Designing a minibinder against a bacterial thioesterase domain-containing protein

The target is a bacterial thioesterase domain-containing protein, with this sequence: MPVHQTTIVPRFGELDPYNHVNHAAYIAYFEAARCVALDDIDMSLSDLSDRGLQIVVTKLEVKFREPATARDELVVETYVHEMKRVSSTWKQQILRKSDKQTLVEAELILGVCDSGGRPTRPPADLNETLSRLSTDDS

The starting binder has this sequence: SRYSFTPRIPLDRFDRKGLRFEFFRDGDRYTLEIYDADGNLVARMSGPFDDEEEARRYLFSFLDLF

Here is the predicted structure of the unmutated complex.
Amino acid sequence: MPVHQTTIVPRFGELDPYNHVNHAAYIAYFEAARCVALDDIDMSLSDLSDRGLQIVVTKLEVKFREPATARDELVVETYVHEMKRVSSTWKQQILRKSDKQTLVEAELILGVCDSGGRPTRPPADLNETLSRLSTDDS
Amino acid sequence: SRYSFTPRIPLDRFDRKGLRFEFFRDGDRYTLEIYDADGNLVARMSGPFDDEEEARRYLFSFLDLF
């Protein structure tokens, strides 16, 4: 399965004084890409909320390698690396589109909560649908 | 390599909004780790930076996300 891709262009307000994308903005880019990926598999955050479910990030690891600048067009790649009984491991990276250089890498652990914020086991159809974002990576 | 031992060099540690923040240097990378009240690692962010001041400027921009 091809890795999900989302194109993002940095906005002027997202630059730091050194003309680099500020590091907090990358977190927002990763989140936006996850939202688009979920929409593309017909499992939007709104659909989950209608079922009384929320996806929550319980752990975030980010490795910055090289800063992006205002002239960069960015591609966010997203895939589900591993699905467990109560959580899933997602991997994301941001590439500079012009040379495909990896600028930022992220690994996330996502869980599911009910409307009261309590952790809950993902329903079987959720895990089955999330497998559409998996790669054949062993 | 773990055989060429490069210990973590602690640079700062503080609590904020019920979370514990640990900032250190590990070889050529600076790392910020964030732990919840139960001691679970909830975030780790790292990058190469020219010095501690630059690392703080970039990594501590995440404090307001937590």

Binding was never measured, and every structure and outcome described here comes from computer prediction.

What happens when F62H puts a histidine in the binder's helix? The modelled interface deteriorates, and the starting design remains the running best. Binder Phe62 lies against the target's His23, Ala24, Ile27 and Phe64, whereas the histidine variant cannot be placed reliably on the target. A polar ring probably suits this largely nonpolar patch poorly.

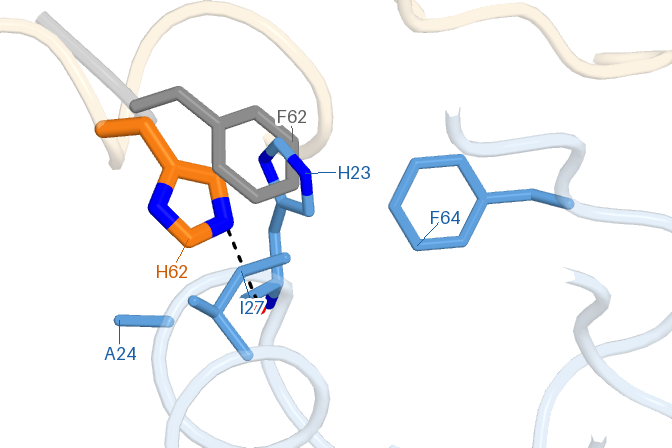
F62H is shown with target His23, Ala24, Ile27 and Phe64, with the old side chain gray, the new one orange and target residues blue. Here and below, any dashes link polar atoms that lie close in one sampled model; the text goes by what most predictions agree on, which may be fewer bonds.

How do V42I, in the binder's fourth strand, and Y58K, in its helix, fare together? The pair outperforms the start in silico and becomes the running best. Ile42 keeps valine's backbone hydrogen bond to target Leu60. Lys58 rests against target His23 as the tyrosine did, but hydrogen-bonds to His20 instead of Asp16, and binder Met45 now reaches target Phe64. Since the swaps come together, neither can claim the gain alone.

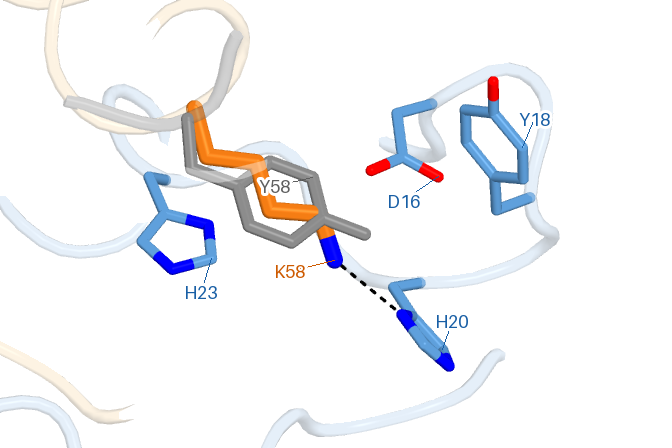
Y58K is shown with target Asp16, Tyr18, His20 and His23.

What does A43H do in that same strand? The modelled interface deteriorates sharply, and the swap is dropped. Binder Ala43 only grazes target Leu60, and with histidine there the prediction settles on no dependable arrangement. A likely reading is that little room exists where the binder's strand meets the target's.

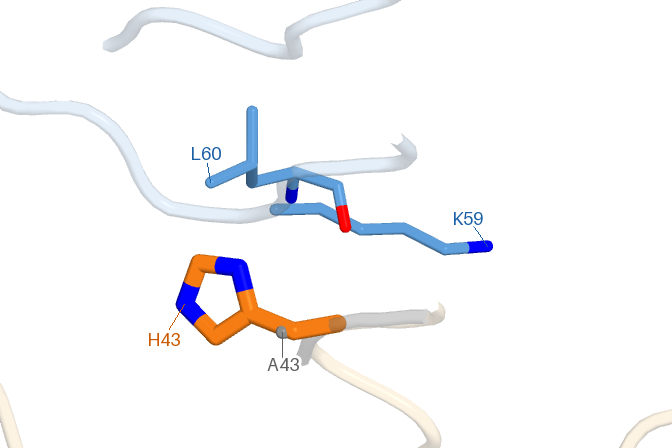
A43H, laid onto the earlier design's pose, is shown with target Lys59 and Leu60.

And L65F, near the end of the binder's helix? It performs about as well in silico as the running best, which stays in place. Leucine touches target Ile27, while phenylalanine touches Ala24 instead. One nonpolar contact seems to stand in for another.

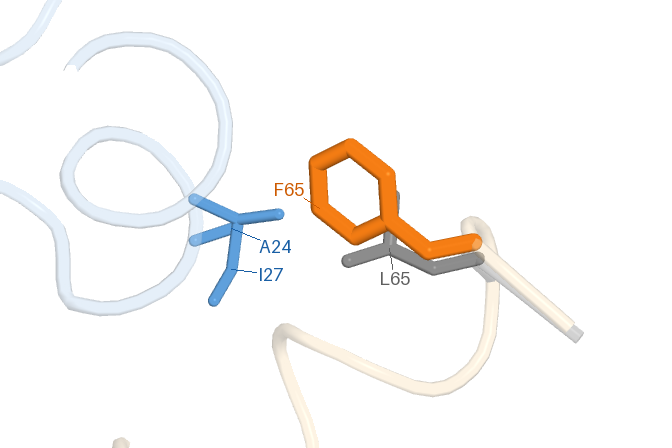
L65F is shown with target Ala24 and Ile27.

What comes of reversing a charge with R29D, in the binder's third strand? The modelled interface improves, and this variant takes over as the running best. Arg29 hydrogen-bonds to the backbone of target Phe64; Asp29 instead forms a salt bridge with target Lys63. Replacing a positive charge with a negative one beside that lysine plausibly accounts for the gain.

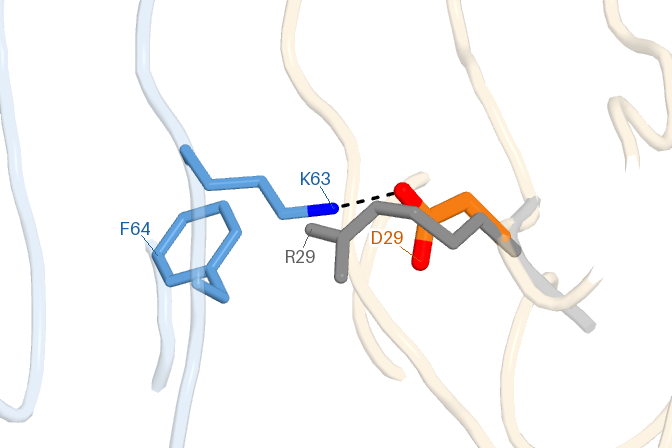
R29D is shown with target Lys63 and Phe64.

How does the fourth strand respond to R44H? The variant underperforms in silico, so arginine stays. His44 preserves the backbone hydrogen bonds to target Leu60 and Val62 and still lies against Glu61, but the salt bridge to Glu61 disappears. Histidine is shorter and mostly uncharged, which suggests that the charge pair matters even when the strands remain joined.

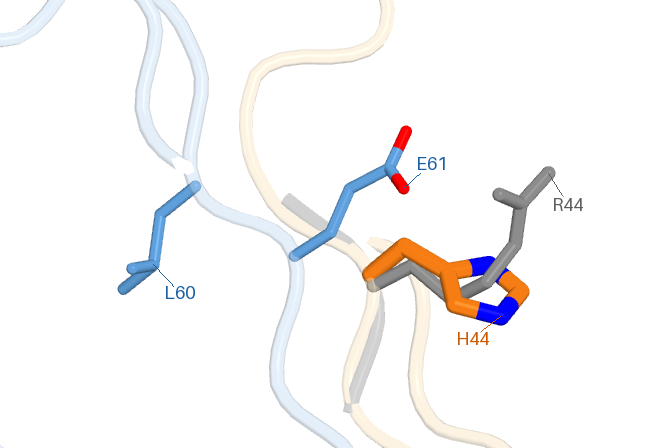
R44H is shown with target Leu60 and Glu61.

What if binder position 62 takes a leucine, through F62L? This variant outperforms the running best in silico and replaces it. Leu62 keeps the contacts with target His23, Ala24 and Phe64 but gives up Ile27, while binder Met45 gains a contact with target Leu60. Leucine is nonpolar, unlike histidine, and smaller than phenylalanine, so it may let the surfaces settle together more comfortably.

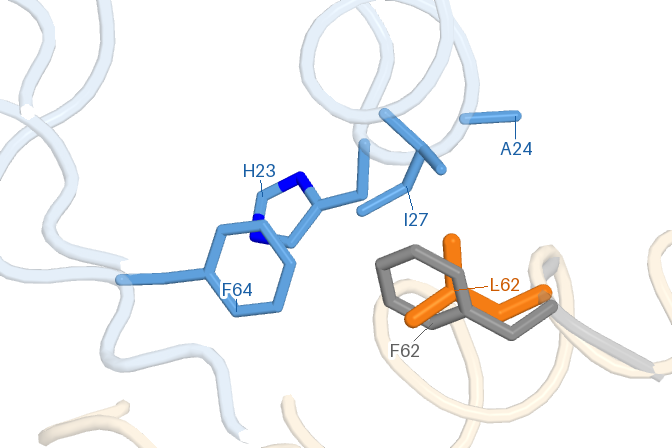
F62L is shown with target His23, Ala24, Ile27 and Phe64.

Where does S46F, in the binder's fourth strand, leave the design? The modelled interface is essentially unchanged, and serine is retained. Both residues make backbone hydrogen bonds to target Val62 and Phe64, and the ring adds contacts with Glu61, Val62 and Lys63. Lying across mostly charged side chains, it may find little nonpolar surface worth burying.

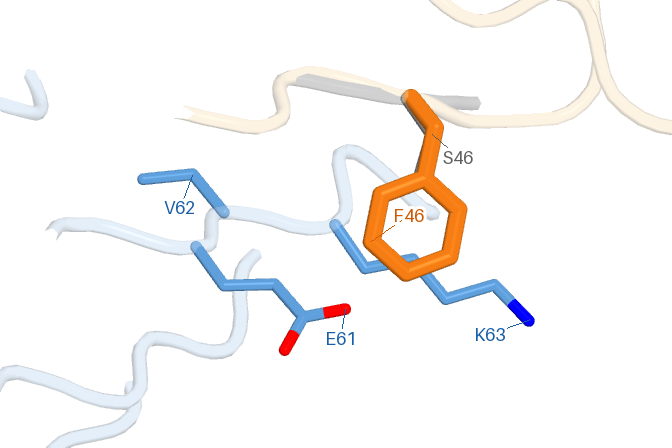
S46F is shown with target Glu61, Val62 and Lys63.

What about a flexible side chain there, with S46M? The result in silico is again level, leaving the running best as it is. Met46 holds the same backbone bonds and leans on target Glu61 and Lys63. With three such different residues faring alike, this position appears to contribute mainly through its backbone.

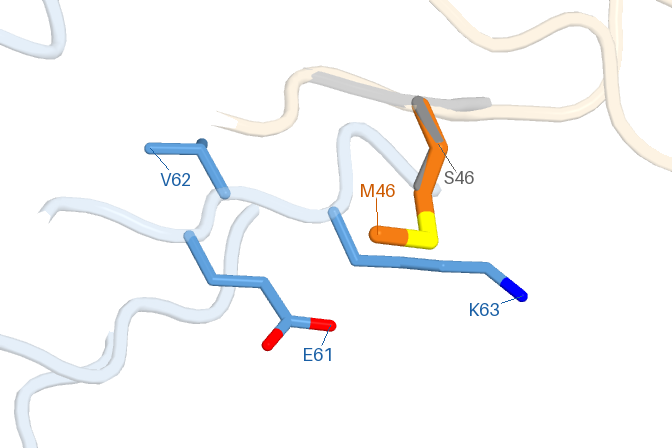
S46M is shown with target Glu61, Val62 and Lys63.

What follows from combining M45H in the binder's strand with K58L in its helix? The pair underperforms by a wide margin in silico, and neither swap is kept. His45 touches target Leu60, Val62 and Phe64, as methionine does, and adds Ile27, bringing a polar ring into nonpolar surroundings. Leu58 stays against target His23 but cannot make lysine's hydrogen bond to His20. Either change could be costly, and this variant cannot separate them.

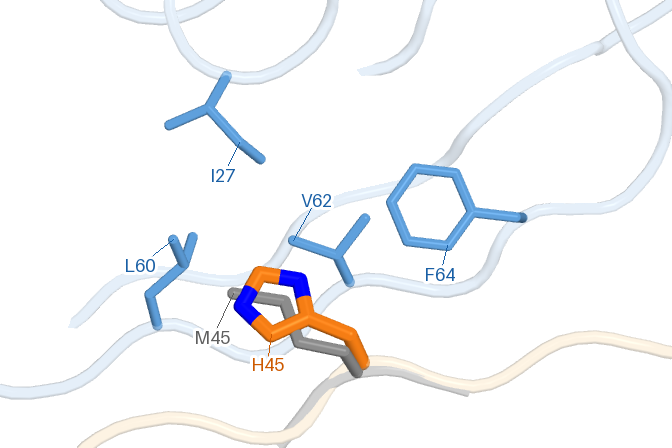
M45H is shown with target Ile27, Leu60, Val62 and Phe64.

How does the binder fare with D29N and L65A together? The modelled interface deteriorates, and both swaps are discarded. Neutral Asn29 loses the salt bridge to target Lys63, and short Ala65 loses the contacts that leucine makes with target Ala24 and Ile27 in the running best. Binder Phe49 picks up target His23 and binder Leu62 picks up Ile27, apparently without making up the difference. How the cost divides between the swaps is unknown.

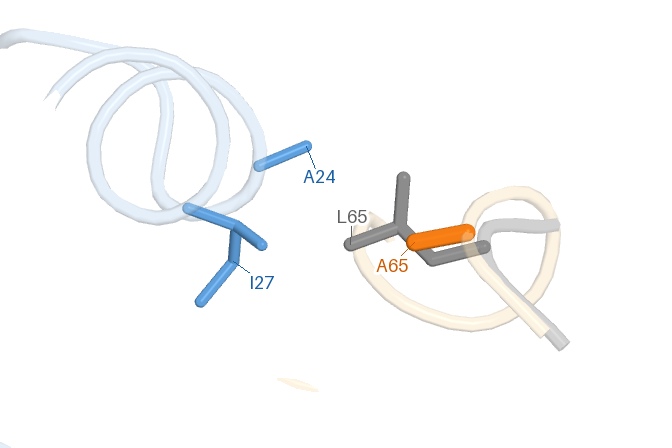
L65A is shown with target Ala24 and Ile27.

What does one added hydroxyl do, with F49Y in a binder loop? The modelled interface improves, making this the running best. Phe49 merely brushes target His23, whereas Tyr49 both rests against it and hydrogen-bonds to it. The hydroxyl probably gives the histidine a polar partner while holding the aromatic ring close.

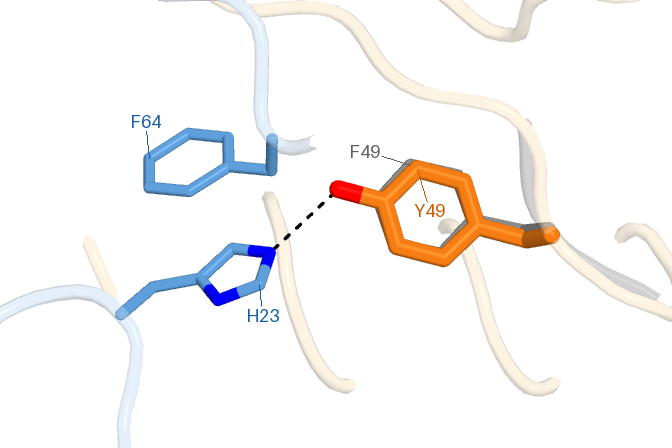
F49Y is shown with target His23 and Phe64.

What is the effect of M45A, back in the fourth strand? The variant roughly matches the running best in silico, and methionine remains. Binder Met45 sits against target Leu60, Val62 and Phe64, while alanine only skims the latter two. The contacts do not explain why losing this packing costs so little, and they warn against giving Met45 much credit for earlier gains.

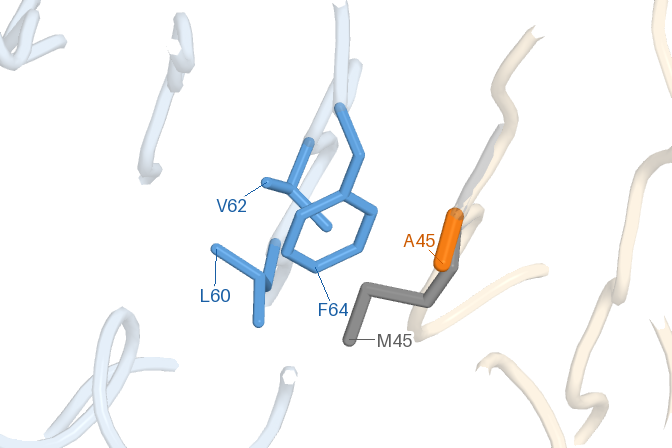
M45A is shown with target Leu60, Val62 and Phe64.

With Tyr49 now in the binder, what does L62F do? It underperforms in silico, so leucine keeps its place. Phe62 touches target His23 and Phe64 and trades Ala24 for Ile27, while binder Met45 loses target Leu60. Leucine has now come out ahead in two backgrounds, supporting the idea that this patch prefers a moderately sized nonpolar group.

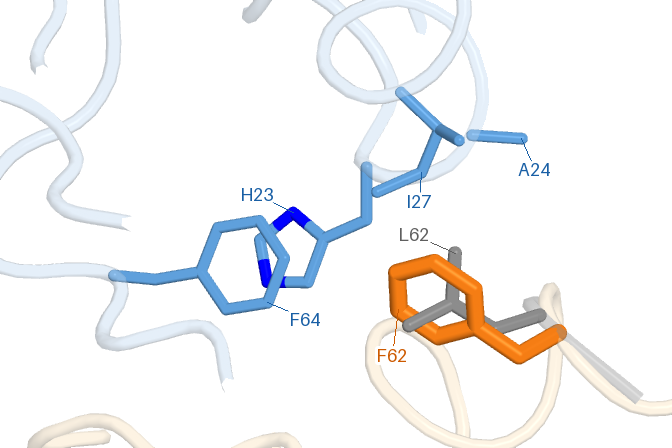
L62F is shown with target His23, Ala24, Ile27 and Phe64.

What happens when R2N, near the binder's amino terminus, accompanies A43L in the fourth strand? The modelled interface deteriorates markedly, and the running best stands. Neither residue at binder position 2 has a lasting contact with the target. Leu43 presses on target Leu60 more fully than alanine does, but binder Met45 loses Leu60 and Val62. This variant alone cannot assign the loss to either swap.

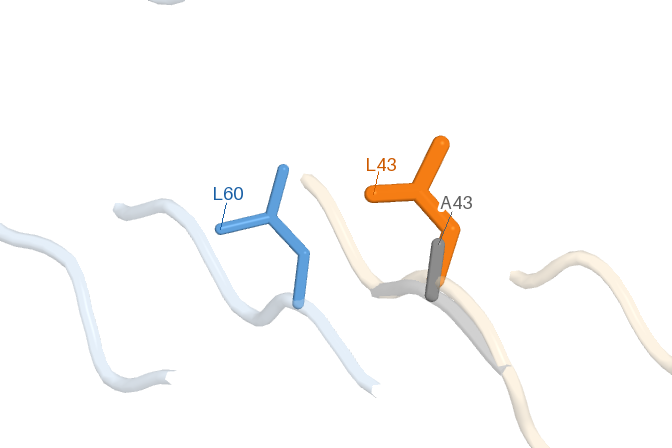
A43L, from the variant that also carries R2N, is shown with target Leu60.

And A43L by itself? It underperforms in silico, though less severely than the pair, and alanine stays. Leu43 again meets target Leu60, while binder Met45 loses Leu60 and Val62 and binder Leu65 loses Ile27. As with histidine, extra bulk here probably disturbs how the surfaces meet. R2N seems to have deepened the previous loss, for reasons the contacts do not reveal.

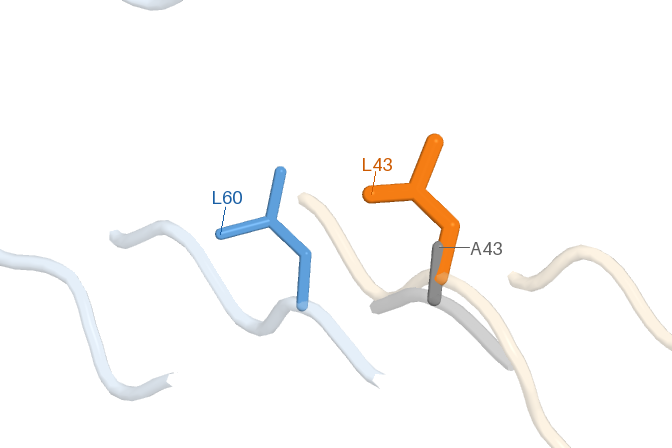
A43L, as a single swap, is shown with target Leu60.

The overall best design carries R29D, V42I, F49Y, Y58K and F62L. It far outperforms the start in silico, and its interface is predicted with confidence. Its sequence is: SRYSFTPRIPLDRFDRKGLRFEFFRDGDDYTLEIYDADGNLIARMSGPYDDEEEARRKLFSLLDLF

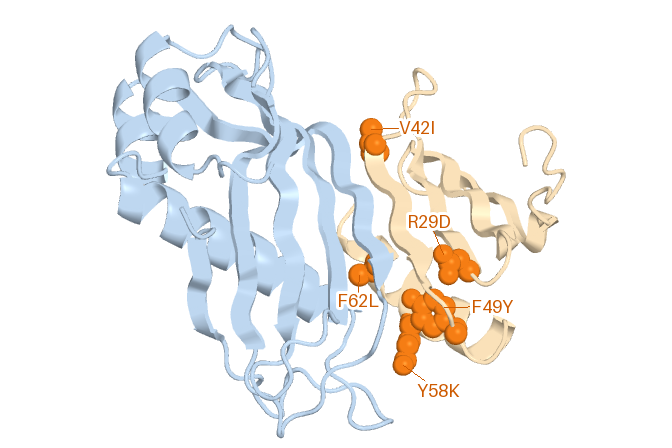
The whole final complex is shown with the target pale blue, the binder pale orange and the side chains that differ from the start as orange spheres.

So what does this target want from a binder? The predictions favor a strand that pairs with the target's own, with binder positions 42, 44 and 46 making backbone hydrogen bonds to target Leu60, Val62 and Phe64. They favor complementary charges alongside it: arginine at binder position 44 for target Glu61, and aspartate at 29 for target Lys63.

Against the target's helix, the predictions favor leucine at binder position 62 and a tyrosine at 49 that can hydrogen-bond to target His23. Leucine and phenylalanine serve about equally at 65. Lysine at 58, bonded to target His20, belongs to the best design, though its contribution was never isolated. Binder Leu41, Arg57 and Leu59 touch target Lys59, Tyr18 and Phe64 respectively, but were never varied.

The predictions argue against bulk at binder position 43, histidine at 62 and giving up the salt bridge at 44. They also disfavor M45H with K58L, and D29N with L65A, each judged only as a pair. Larger side chains at 46 bring no predicted benefit, and alanine does about as well as methionine at 45, so touching more of this target does not in itself improve the modelled interface.